The target is a bacterial XRE family transcriptional regulator: MMTTKISEIISKYRGDKSLRDFATDLSEKMPESISHQTIKNWEEGIKPQYYTILAIFITYDDWRGAFALEILRVLKPELYKPDPIKSA

The starting binder is an antibody Fv, with VH and VL each numbered sequentially: VH: QVQLQQSGPELVRPGVSVKISCKGSGYTSEVPFIHWVKQSHAESLEWIGVIVLEFGLTNYNQKFKDKATMTVDISSSTAYLELARLTSEDSAIYYCARGHVFERFFIYWGQGTLVTVSS VL: DIVMTQTPKFLLVSAGDKVTITCKASQSVDKYLTWYQQKPGQSPKLLIYYASNRYAGVPDRFTGSGYGTDFTFTISTVQAEDLAVYFCQQSYRLPLTFGGGTKVEIK

Computed backbone of the complex, before any changes:
């Protein structure tokens, strides 16, 4: 089937919103707009650009930041591993 | 071992600018978020903002947006904090700091850079 | 901005005493509360993250608890080397904000 971890995360945070409304919410404070087609592409298996997801994460401290963090864990799982000093 | 090495102390006159540096070394993660923190006196810590070294993306505490400019030099893993139009209220120790990847609490702190603004 | 109100501002204690410091947030910060120690002339040092998790290498006498708006930091048996200023910090919302600090002195 076409479902990916990214598609599941998008569904979780989008809820009942249209792709256009979701894209509008993500774009609110961003230097460049994120189109609904971009969101659809992500759902269909095109990897989000790392820069774009980092920009969302650093811009928002609400559900949009949480959304970006979950996407980052999928894009860069190796970066999320505990710091060796912290885990000792 | 992860280390953040800051530039030395600055003694400056009011009205000028100062630019302090924070050079990172020893970490295994490739996406460092560098935070800047002002300590005006022993019991006053204020978050200035965060910069992403790889891309120069920033988020500023609104209180500092007209005072501080954060920049990076990716090739040298160095972050910079520029403070403009200095007054005596800007006299403080300035720290760079970072956590584990995306965490917003700080494991690693620079040694601090003392900025003294005197007439 | 989330205001972090830290009490007391100052403690003078004897070695072996229990130290208790509180931090109250003006709105919920969930578990995202951190405690730092800053010894004279040094940078802050991480002790406790996520309210109650002791960072690696931090002695057992340092503990934290709390959730939401009310947080407590405890040194069970204070030692001479614990002379420092202690800070809480919330990492739930931007801007990140710190408590006003608690200076602990050992007589």
């Amino acid at each position: 089937m076409m479902t990916t971890k990214i598609s599941e995360i998008i569904s979780k945070y989008r809820g009942d919103k249209s792709l256009r409304d979701f894209a509008t919410d993500l774009s609110e404070k961003m230097p460049e707009s994120i189109s609904h087609q971009t969101i659809k592409n992500w759902e269909e298996g095109i990897k989000p650009q790392y820069y774009t997801i980092l920009a969302i994460f650093i811009t928002y401290d609400d559900w949009r930041g949480a959304f970006a963090l979950e996407i980052l864990r999928v894009l860069k799982p190796e970066l999320y591993k505990p710091d060796p000093i912290k885990s000792a | 071992q992860v280390q953040l090495q800051q530039s030395g102390p600055e003694l400056v006159r009011p009205g000028v600018s100062v630019k302090i540096s924070c050079k990172g070394s020893g970490y295994t993660s490739e996406v460092p978020f560098i935070h800047w923190v002002k300590q005006s006196h022993a019991e006053s810590l204020e978050w200035i903002g965060v910069i992403v070294l790889e891309f120069g993306l920033t988020n500023y505490n609104q209180k500092f947006k007209d005072k501080a400019t954060m920049t990076v030099d990716i090739s040298s893993s160095t972050a910079y904090l520029e403070l403009a139009r200095l007054t005596s209220e800007d006299s403080a120790i300035y720290y760079c700091a970072r956590g584990h990847v995306f965490e917003r609490f700080f494991i690693y702190w620079g040694q601090g850079t003392l900025v003294t603004v005197s007439s | 901005d989330i205001v972090m109100t830290q009490t007391p501002k100052f403690l003078l204690v004897s070695a072996g005493d229990k130290v208790t410091i509180t931090c109250k947030a003006s709105q919920s910060v969930d578990k995202y509360l951190t405690w730092y120690q800053q010894k004279p002339g040094q940078s802050p040092k991480l002790l406790i993250y996520y309210a109650s998790n002791r960072y690696a290498g931090v002695p057992d006498r340092f503990t934290g608890s709390g959730y939401g708006t009310d947080f407590t930091f405890t040194i069970s048996t204070v030692q001479a080397e614990d002379l420092a200023v202690y800070f809480c910090q919330q990492s739930y919302r931007l801007p990140l904000t710190f408590g006003g600090g608690t200076k602990v002195e050992i007589k």

All structures and outcomes here come from computation, and none has been measured in an experiment.

In the starting design, our running best for now, VL R93 in CDR-L3 hydrogen-bonds to the backbone of the target's D61. How does VL R93T compare? It probably underperforms, so it is dropped. Threonine only grazes D61, and neighboring VL L94 loses its own hydrogen bond and packing there. Arginine's reach may help hold this loop against the target.

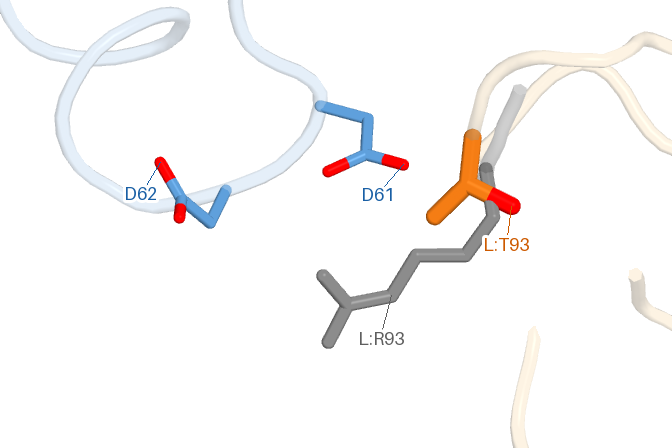
VL R93T is shown near the target's D61 and D62, with the old side chain gray, the new one orange and target residues blue. Only one of the repeated predictions is pictured each time, with dashes for its possible hydrogen bonds; the text counts only contacts that most of the models share.

In CDR-H2, VH T58 brushes the target's I58, while VH N59 packs against it and hydrogen-bonds to its backbone. Do VH T58F and N59W make a tighter or a looser binder? Far looser, by prediction, and the pair is discarded. The complex cannot be modelled reliably, so crowding by two large rings is only a guess.

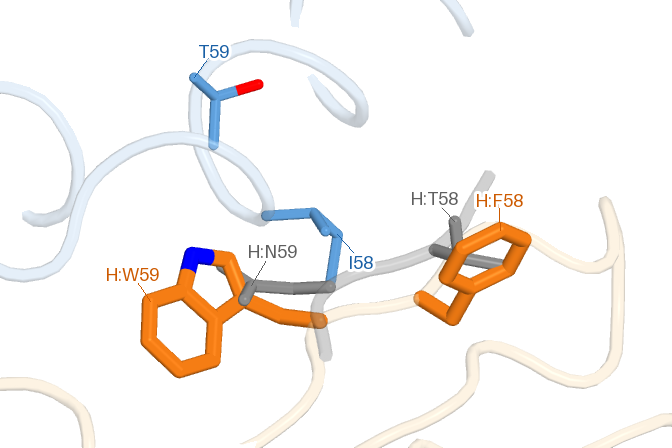
VH T58F and N59W are shown with the target's I58 and T59.

VL Y55 in CDR-L2 rests against the target's K86. What does VL Y55S do to binding? Nothing notable is predicted, and the tyrosine stays. Serine skims the target's I85, which VH I107 and VL Y49 now pack against, while VH H100 loses its hydrogen bond to the target's K81. These changes may roughly cancel.

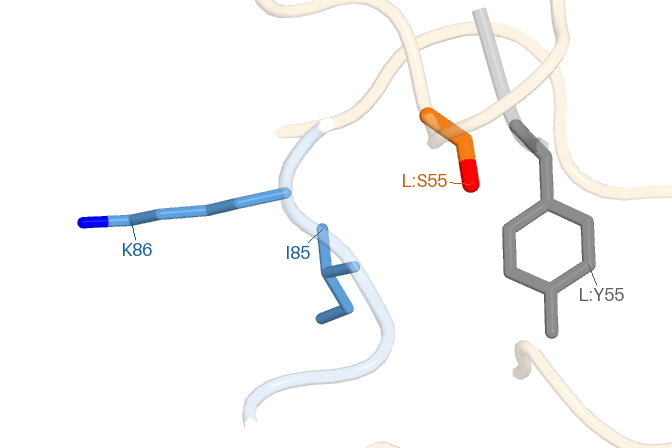
VL Y55S is shown with the target's I85 and K86.

VH L57 in CDR-H2 lies against the target's Y51, L54, A55 and I58, and VL R93 bonds to the backbone of its D61. How do VH L57F and VL R93K fare together? They probably fall short of the running best and are set aside. Phenylalanine misses L54, lysine packs on D61 without the hydrogen bond, and VH H100 loses its backbone bond too. Either substitution could be responsible.

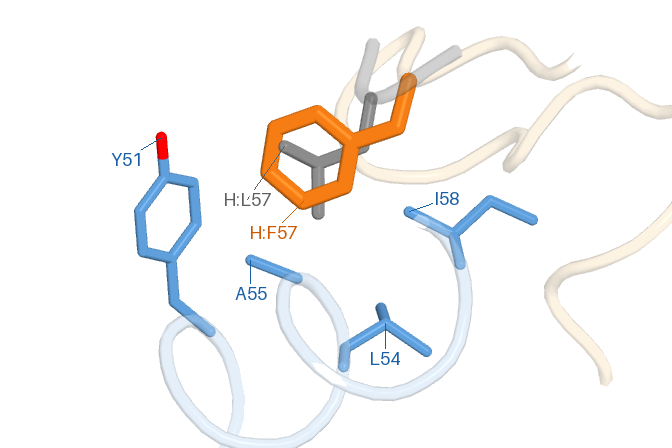
VH L57F is shown with the target's Y51, L54, A55 and I58.

VH H100 in CDR-H3 hydrogen-bonds to the backbone of the target's K81 and touches its D83. VL L94 in CDR-L3 packs on the target's D61 and bonds to it through its own backbone. Is binding tighter or looser with VH H100L and VL L94R? Tighter, the prediction says, and this becomes the running best.

Leucine packs on K81. Arginine keeps the D61 contacts, adds a salt bridge to it, packs on the target's I58 and hydrogen-bonds to the backbone of I58 and Y60. VH R104 also gains a salt bridge to D61, although VL R93 loses its bond there. Positive charge plausibly suits this acidic spot, but the two substitutions share the credit.

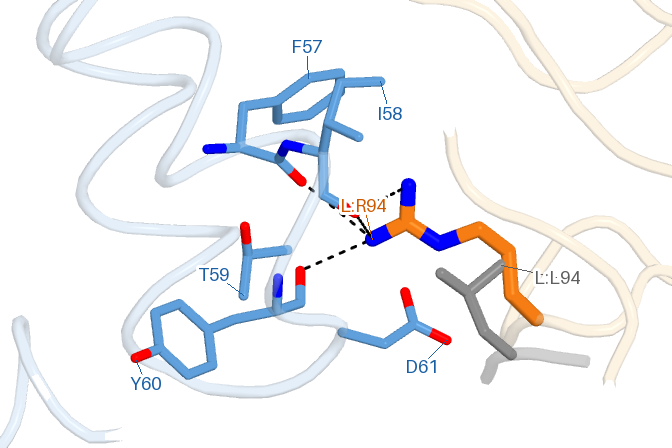
VL L94R is shown with the target's F57 through D61.

VL Y50 in CDR-L2 has only a glancing contact with the target's D83, as VL R93 now does with its D61. What do VL Y50N and R93D do? They are predicted to weaken binding and are not kept. Asparagine finds no stable partner, aspartate brings negative charge close to D61, and VL R94 loses its bond to the target's Y60. Repulsion is a likely contributor.

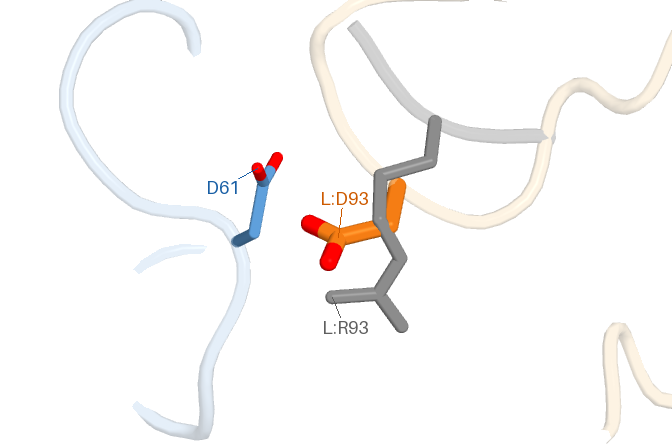
VL R93D is shown beside the target's D61.

VL R94 engages the target's I58, Y60 and D61. How does VL R94A compare with the running best? It probably does worse, so arginine remains. Only the bond from the binder's backbone to D61 survives. Since this substitution comes alone, it suggests that the arginine side chain itself contributes, through its charge, hydrogen bonds and packing.

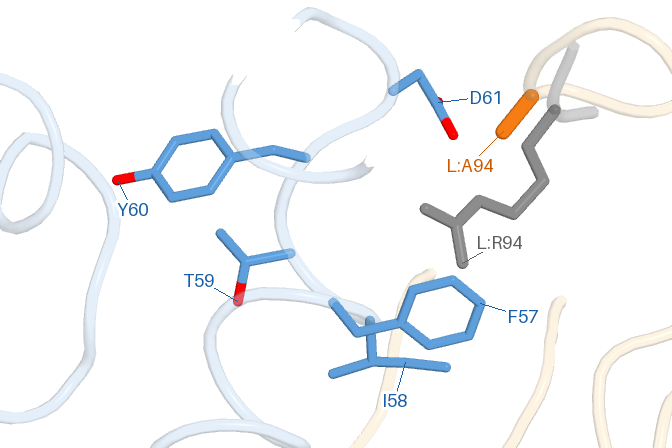
VL R94A is shown with the target's F57 through D61.

VH E30 in CDR-H1 leans on the target's L79. Does VH E30A tighten or loosen binding? Neither, as predicted affinity is about the same, and the running best stands. Alanine hardly reaches L79, which suggests that this contact is worth little.

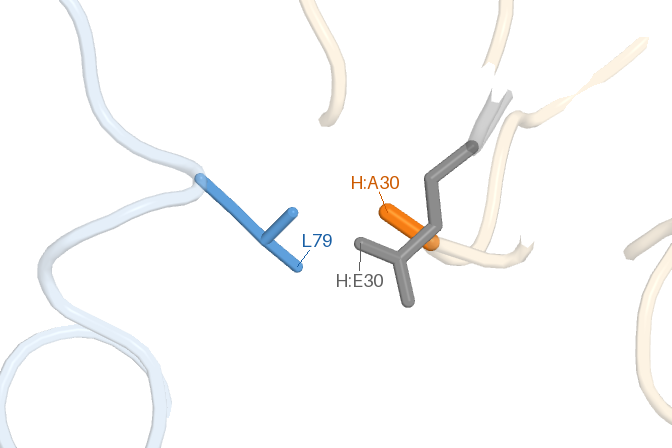
VH E30A is shown with the target's L79.

VL R93 still sits at the fringe of the target's D61. What does VL R93Y do to binding? It is expected to weaken it and is left out. Tyrosine touches D61 just as lightly. VH V52 gains packing on the target's L54, while VL R94 loses packing on its I58. Position 93 may matter partly through how it supports its neighbor.

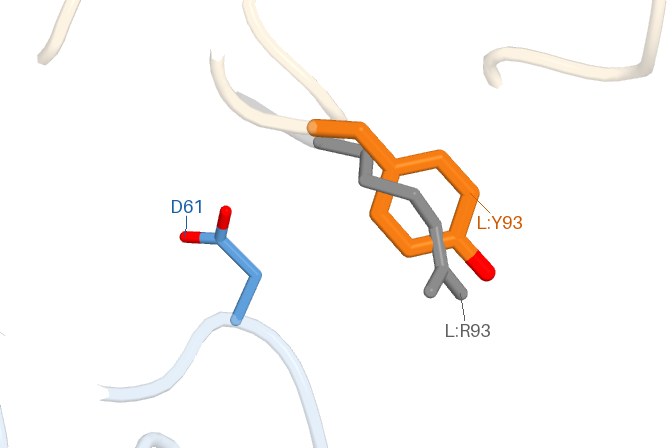
VL R93Y is shown beside the target's D61.

VH F33 in CDR-H1 packs against the target's L54 and F57, and VL Y50 grazes its D83. How do VH F33H and VL Y50A affect the binder? It probably falls far behind the running best, and both are dropped. Neither new residue holds a contact. VH F102 loses the target's L72 and L79, and VL R94 its packing on I58, though VH V101 gains the target's Y80. Polar histidine may suit this hydrophobic patch poorly, but the missing tyrosine could also matter.

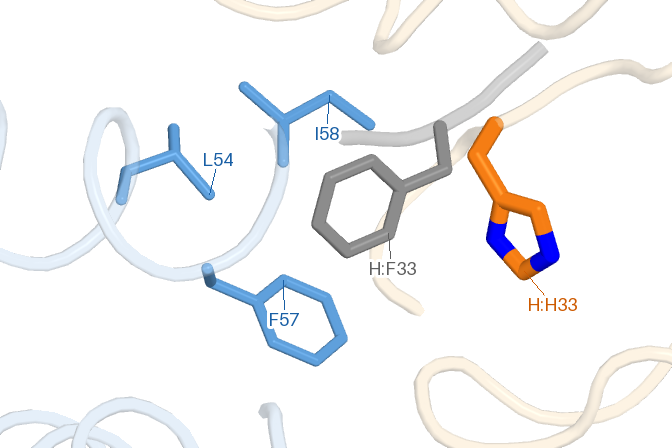
VH F33H is shown with the target's L54, F57 and I58.

In CDR-H1, VH E30 touches the target's L79, while VH P32 has no lasting contact. Are VH E30D and P32K a route to tighter or looser binding? Neither, according to the prediction, so they are not adopted. Aspartate sits near the like-charged E78 of the target, lysine makes no steady contact, and VH V31 picks up L79. This edge of the loop seems tolerant.

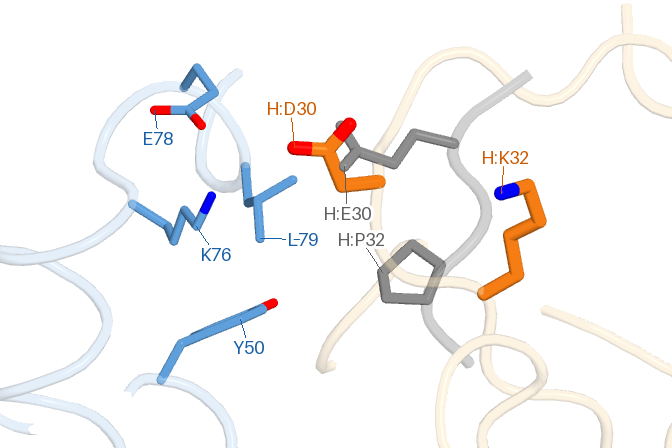
VH E30D and P32K are shown with the target's Y50, K76, E78 and L79.

VL N53 in CDR-L2 has no regular partner on the target. What does VL N53A do? Predicted binding holds steady, and asparagine is retained. Alanine also stays out of contact, which probably explains the indifference, even though VH L57 regains packing on the target's I58.

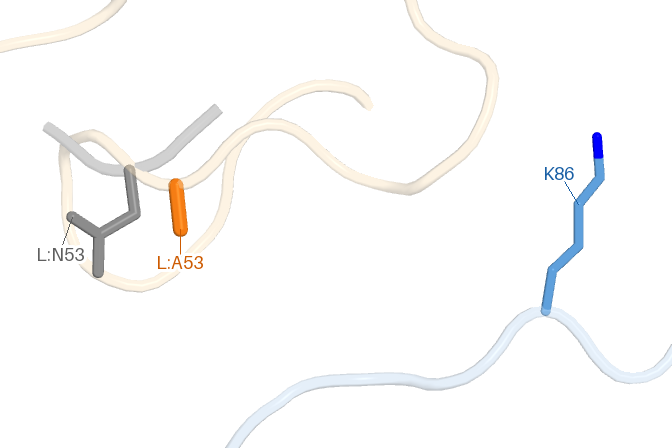
VL N53A is shown with the target's K86.

VH V52 in CDR-H2 just reaches the target's L54 and I58, and VH V101 in CDR-H3 packs on its L79. How do VH V52I and V101G compare with the running best? They probably outperform it, and both are carried forward.

Isoleucine packs against L54 and I58, its extra carbon perhaps filling a gap beside the helix. Glycine gives up L79 but may let CDR-H3 resettle: VH E103 gains the target's P84, while VH F102 leaves its L72 and L79. VH F33 also loses L54. Neither substitution can be credited separately.

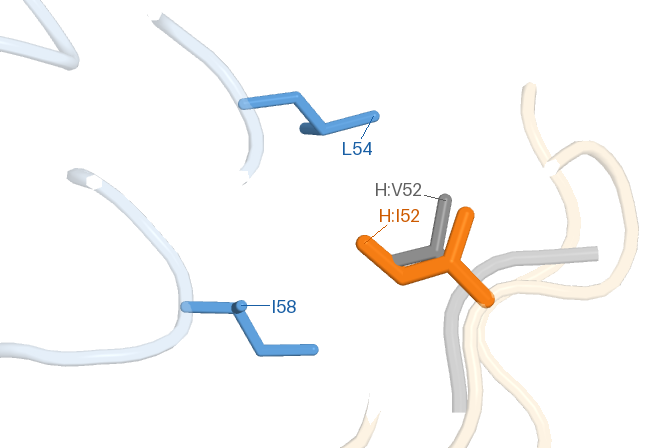
VH V52I is shown with the target's L54 and I58.

VH L100 now rests on the target's P84 and I85, and VL R94 holds its I58, Y60 and D61. Is the variant with VH L100W and VL R94I tighter or looser? It is predicted to be much looser and is discarded. The binder shifts, tryptophan touches only P84, and isoleucine retains only packing and a backbone bond with D61. Both VL R94 and VH R104 salt bridges are gone, a likely cost to which tryptophan's bulk may add.

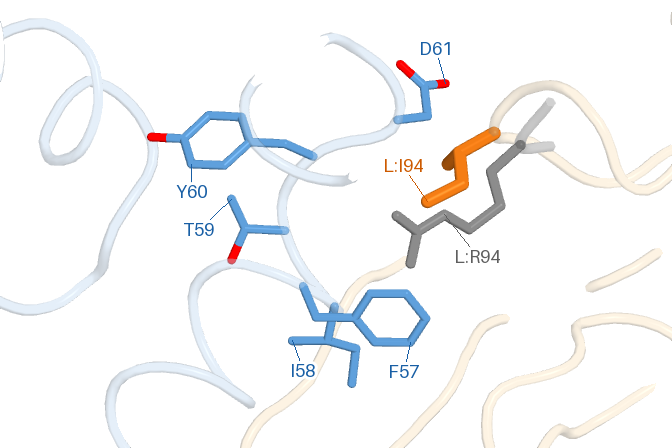
VL R94I is shown with the target's F57 through D61.

VH R104 in CDR-H3 forms a salt bridge with the target's D61, and VL Y50 now packs on its P84. What do VH R104Y and VL Y50V do? Modelled binding weakens, and neither is kept. The new tyrosine merely brushes the target's I58, and valine has no steady contact. VH L100 loses P84 and VH F102 loses the target's L69. The lost charge pair and the lost packing could both count.

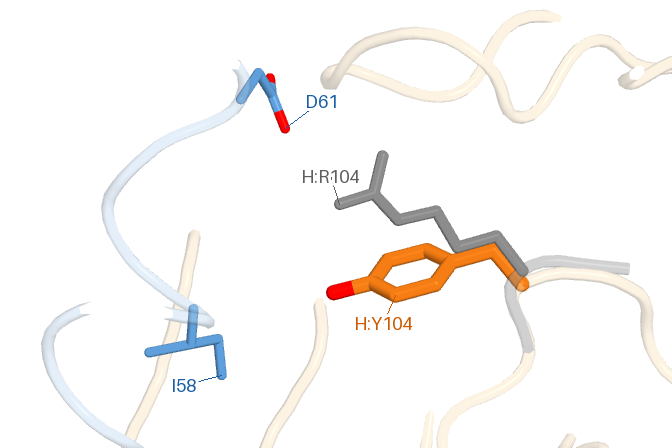
VH R104Y is shown with the target's I58 and D61.

VH F33 lies against the target's F57, while VL R94 bonds to its I58, Y60 and D61. How do VH F33S and VL R94M fare? They probably underperform, leaving the running best unchanged. Serine loses contact, methionine only packs on D61, and the binder repositions, trading several hydrophobic contacts for others. Methionine is long but lacks arginine's charge and hydrogen-bond donors, which may explain part of the loss.

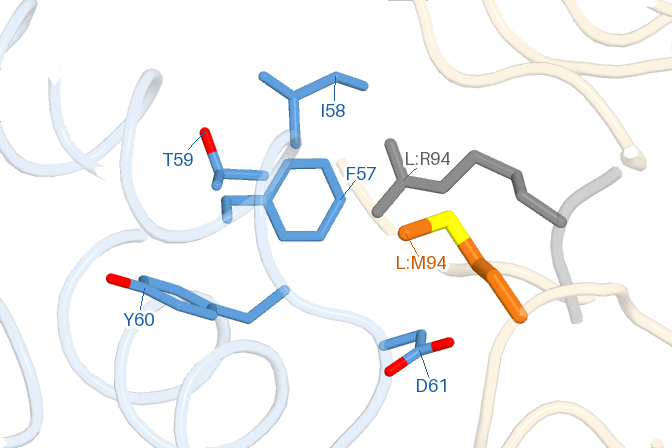
VL R94M is shown with the target's F57 through D61.

With VH L100 on the target's P84 and I85, and VL R94 on its I58, Y60 and D61, do VH L100E and VL R94A tighten or loosen binding? They are expected to loosen it greatly and are dropped. Glutamate scarcely touches the target's K81, and alanine scarcely touches D61. VL R94A alone cost less in an earlier background, so replacing a hydrophobic side chain with a charged one may add to the damage.

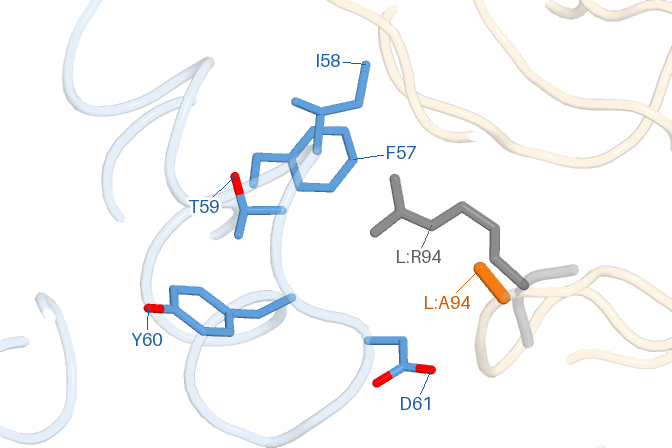
VL R94A is shown with the target's F57 through D61.

VL Y49, a framework residue just before CDR-L2, packs on the target's I85. What does VL Y49N do to binding? It is predicted to strengthen it, giving a new running best. Asparagine makes no steady contact. However, VL Y32 now packs on and hydrogen-bonds to the target's D83, and VH V31 gains the target's Y50, while VH L100 and E103 release its P84. Removing the ring may let the target's tail settle against CDR-L1.

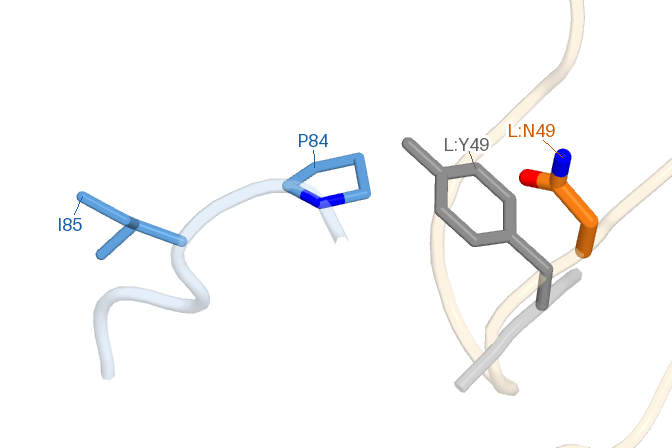
VL Y49N is shown with the target's P84 and I85.

The best design overall carries VH V52I, H100L and V101G with VL Y49N and L94R. It is predicted to bind far better than the start, with a confidently modelled interface: VH: QVQLQQSGPELVRPGVSVKISCKGSGYTSEVPFIHWVKQSHAESLEWIGVIILEFGLTNYNQKFKDKATMTVDISSSTAYLELARLTSEDSAIYYCARGLGFERFFIYWGQGTLVTVSS VL: DIVMTQTPKFLLVSAGDKVTITCKASQSVDKYLTWYQQKPGQSPKLLINYASNRYAGVPDRFTGSGYGTDFTFTISTVQAEDLAVYFCQQSYRRPLTFGGGTKVEIK

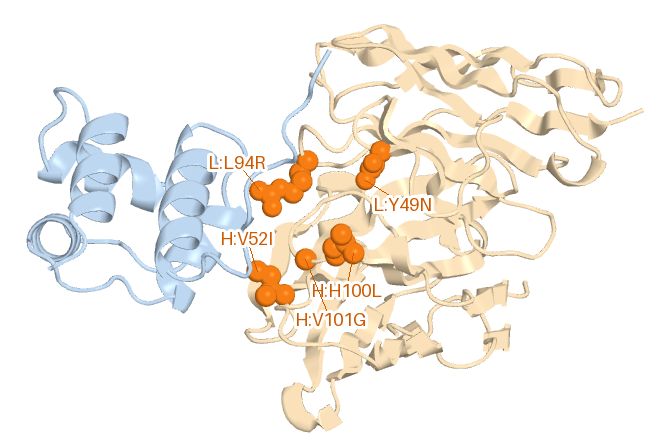
The whole final complex is shown with the target pale blue, the binder pale orange and side chains that differ from the start as orange spheres.

The predictions favor a hydrophobic cover over the target's Y50, Y51, L54, A55, F57 and I58, extending to its L69 and Y80. Aromatic VH F33, F55 and F102 and aliphatic VH V31, V50, I52 and L57 supply it, while VH N59 bonds to the backbone of I58. Around the target's D61 they favor arginine, above all at VL 94, which also reaches the backbone of the target's F57, I58 and Y60, with support from VL R93 and VH R104. The target's D83 and P84 are met by VL K31, Y32 and Y50, with a smaller, polar residue preferred over tyrosine at VL 49.

The predictions argue against replacing those arginines, especially with an acid near D61. On evidence from paired substitutions only, they also disfavor polar residues at VH 33, large rings at VH 58 and 59, and tryptophan or glutamate at VH 100. VH 30 and 32 and VL 53 and 55 appear to tolerate the changes tried without gaining from them.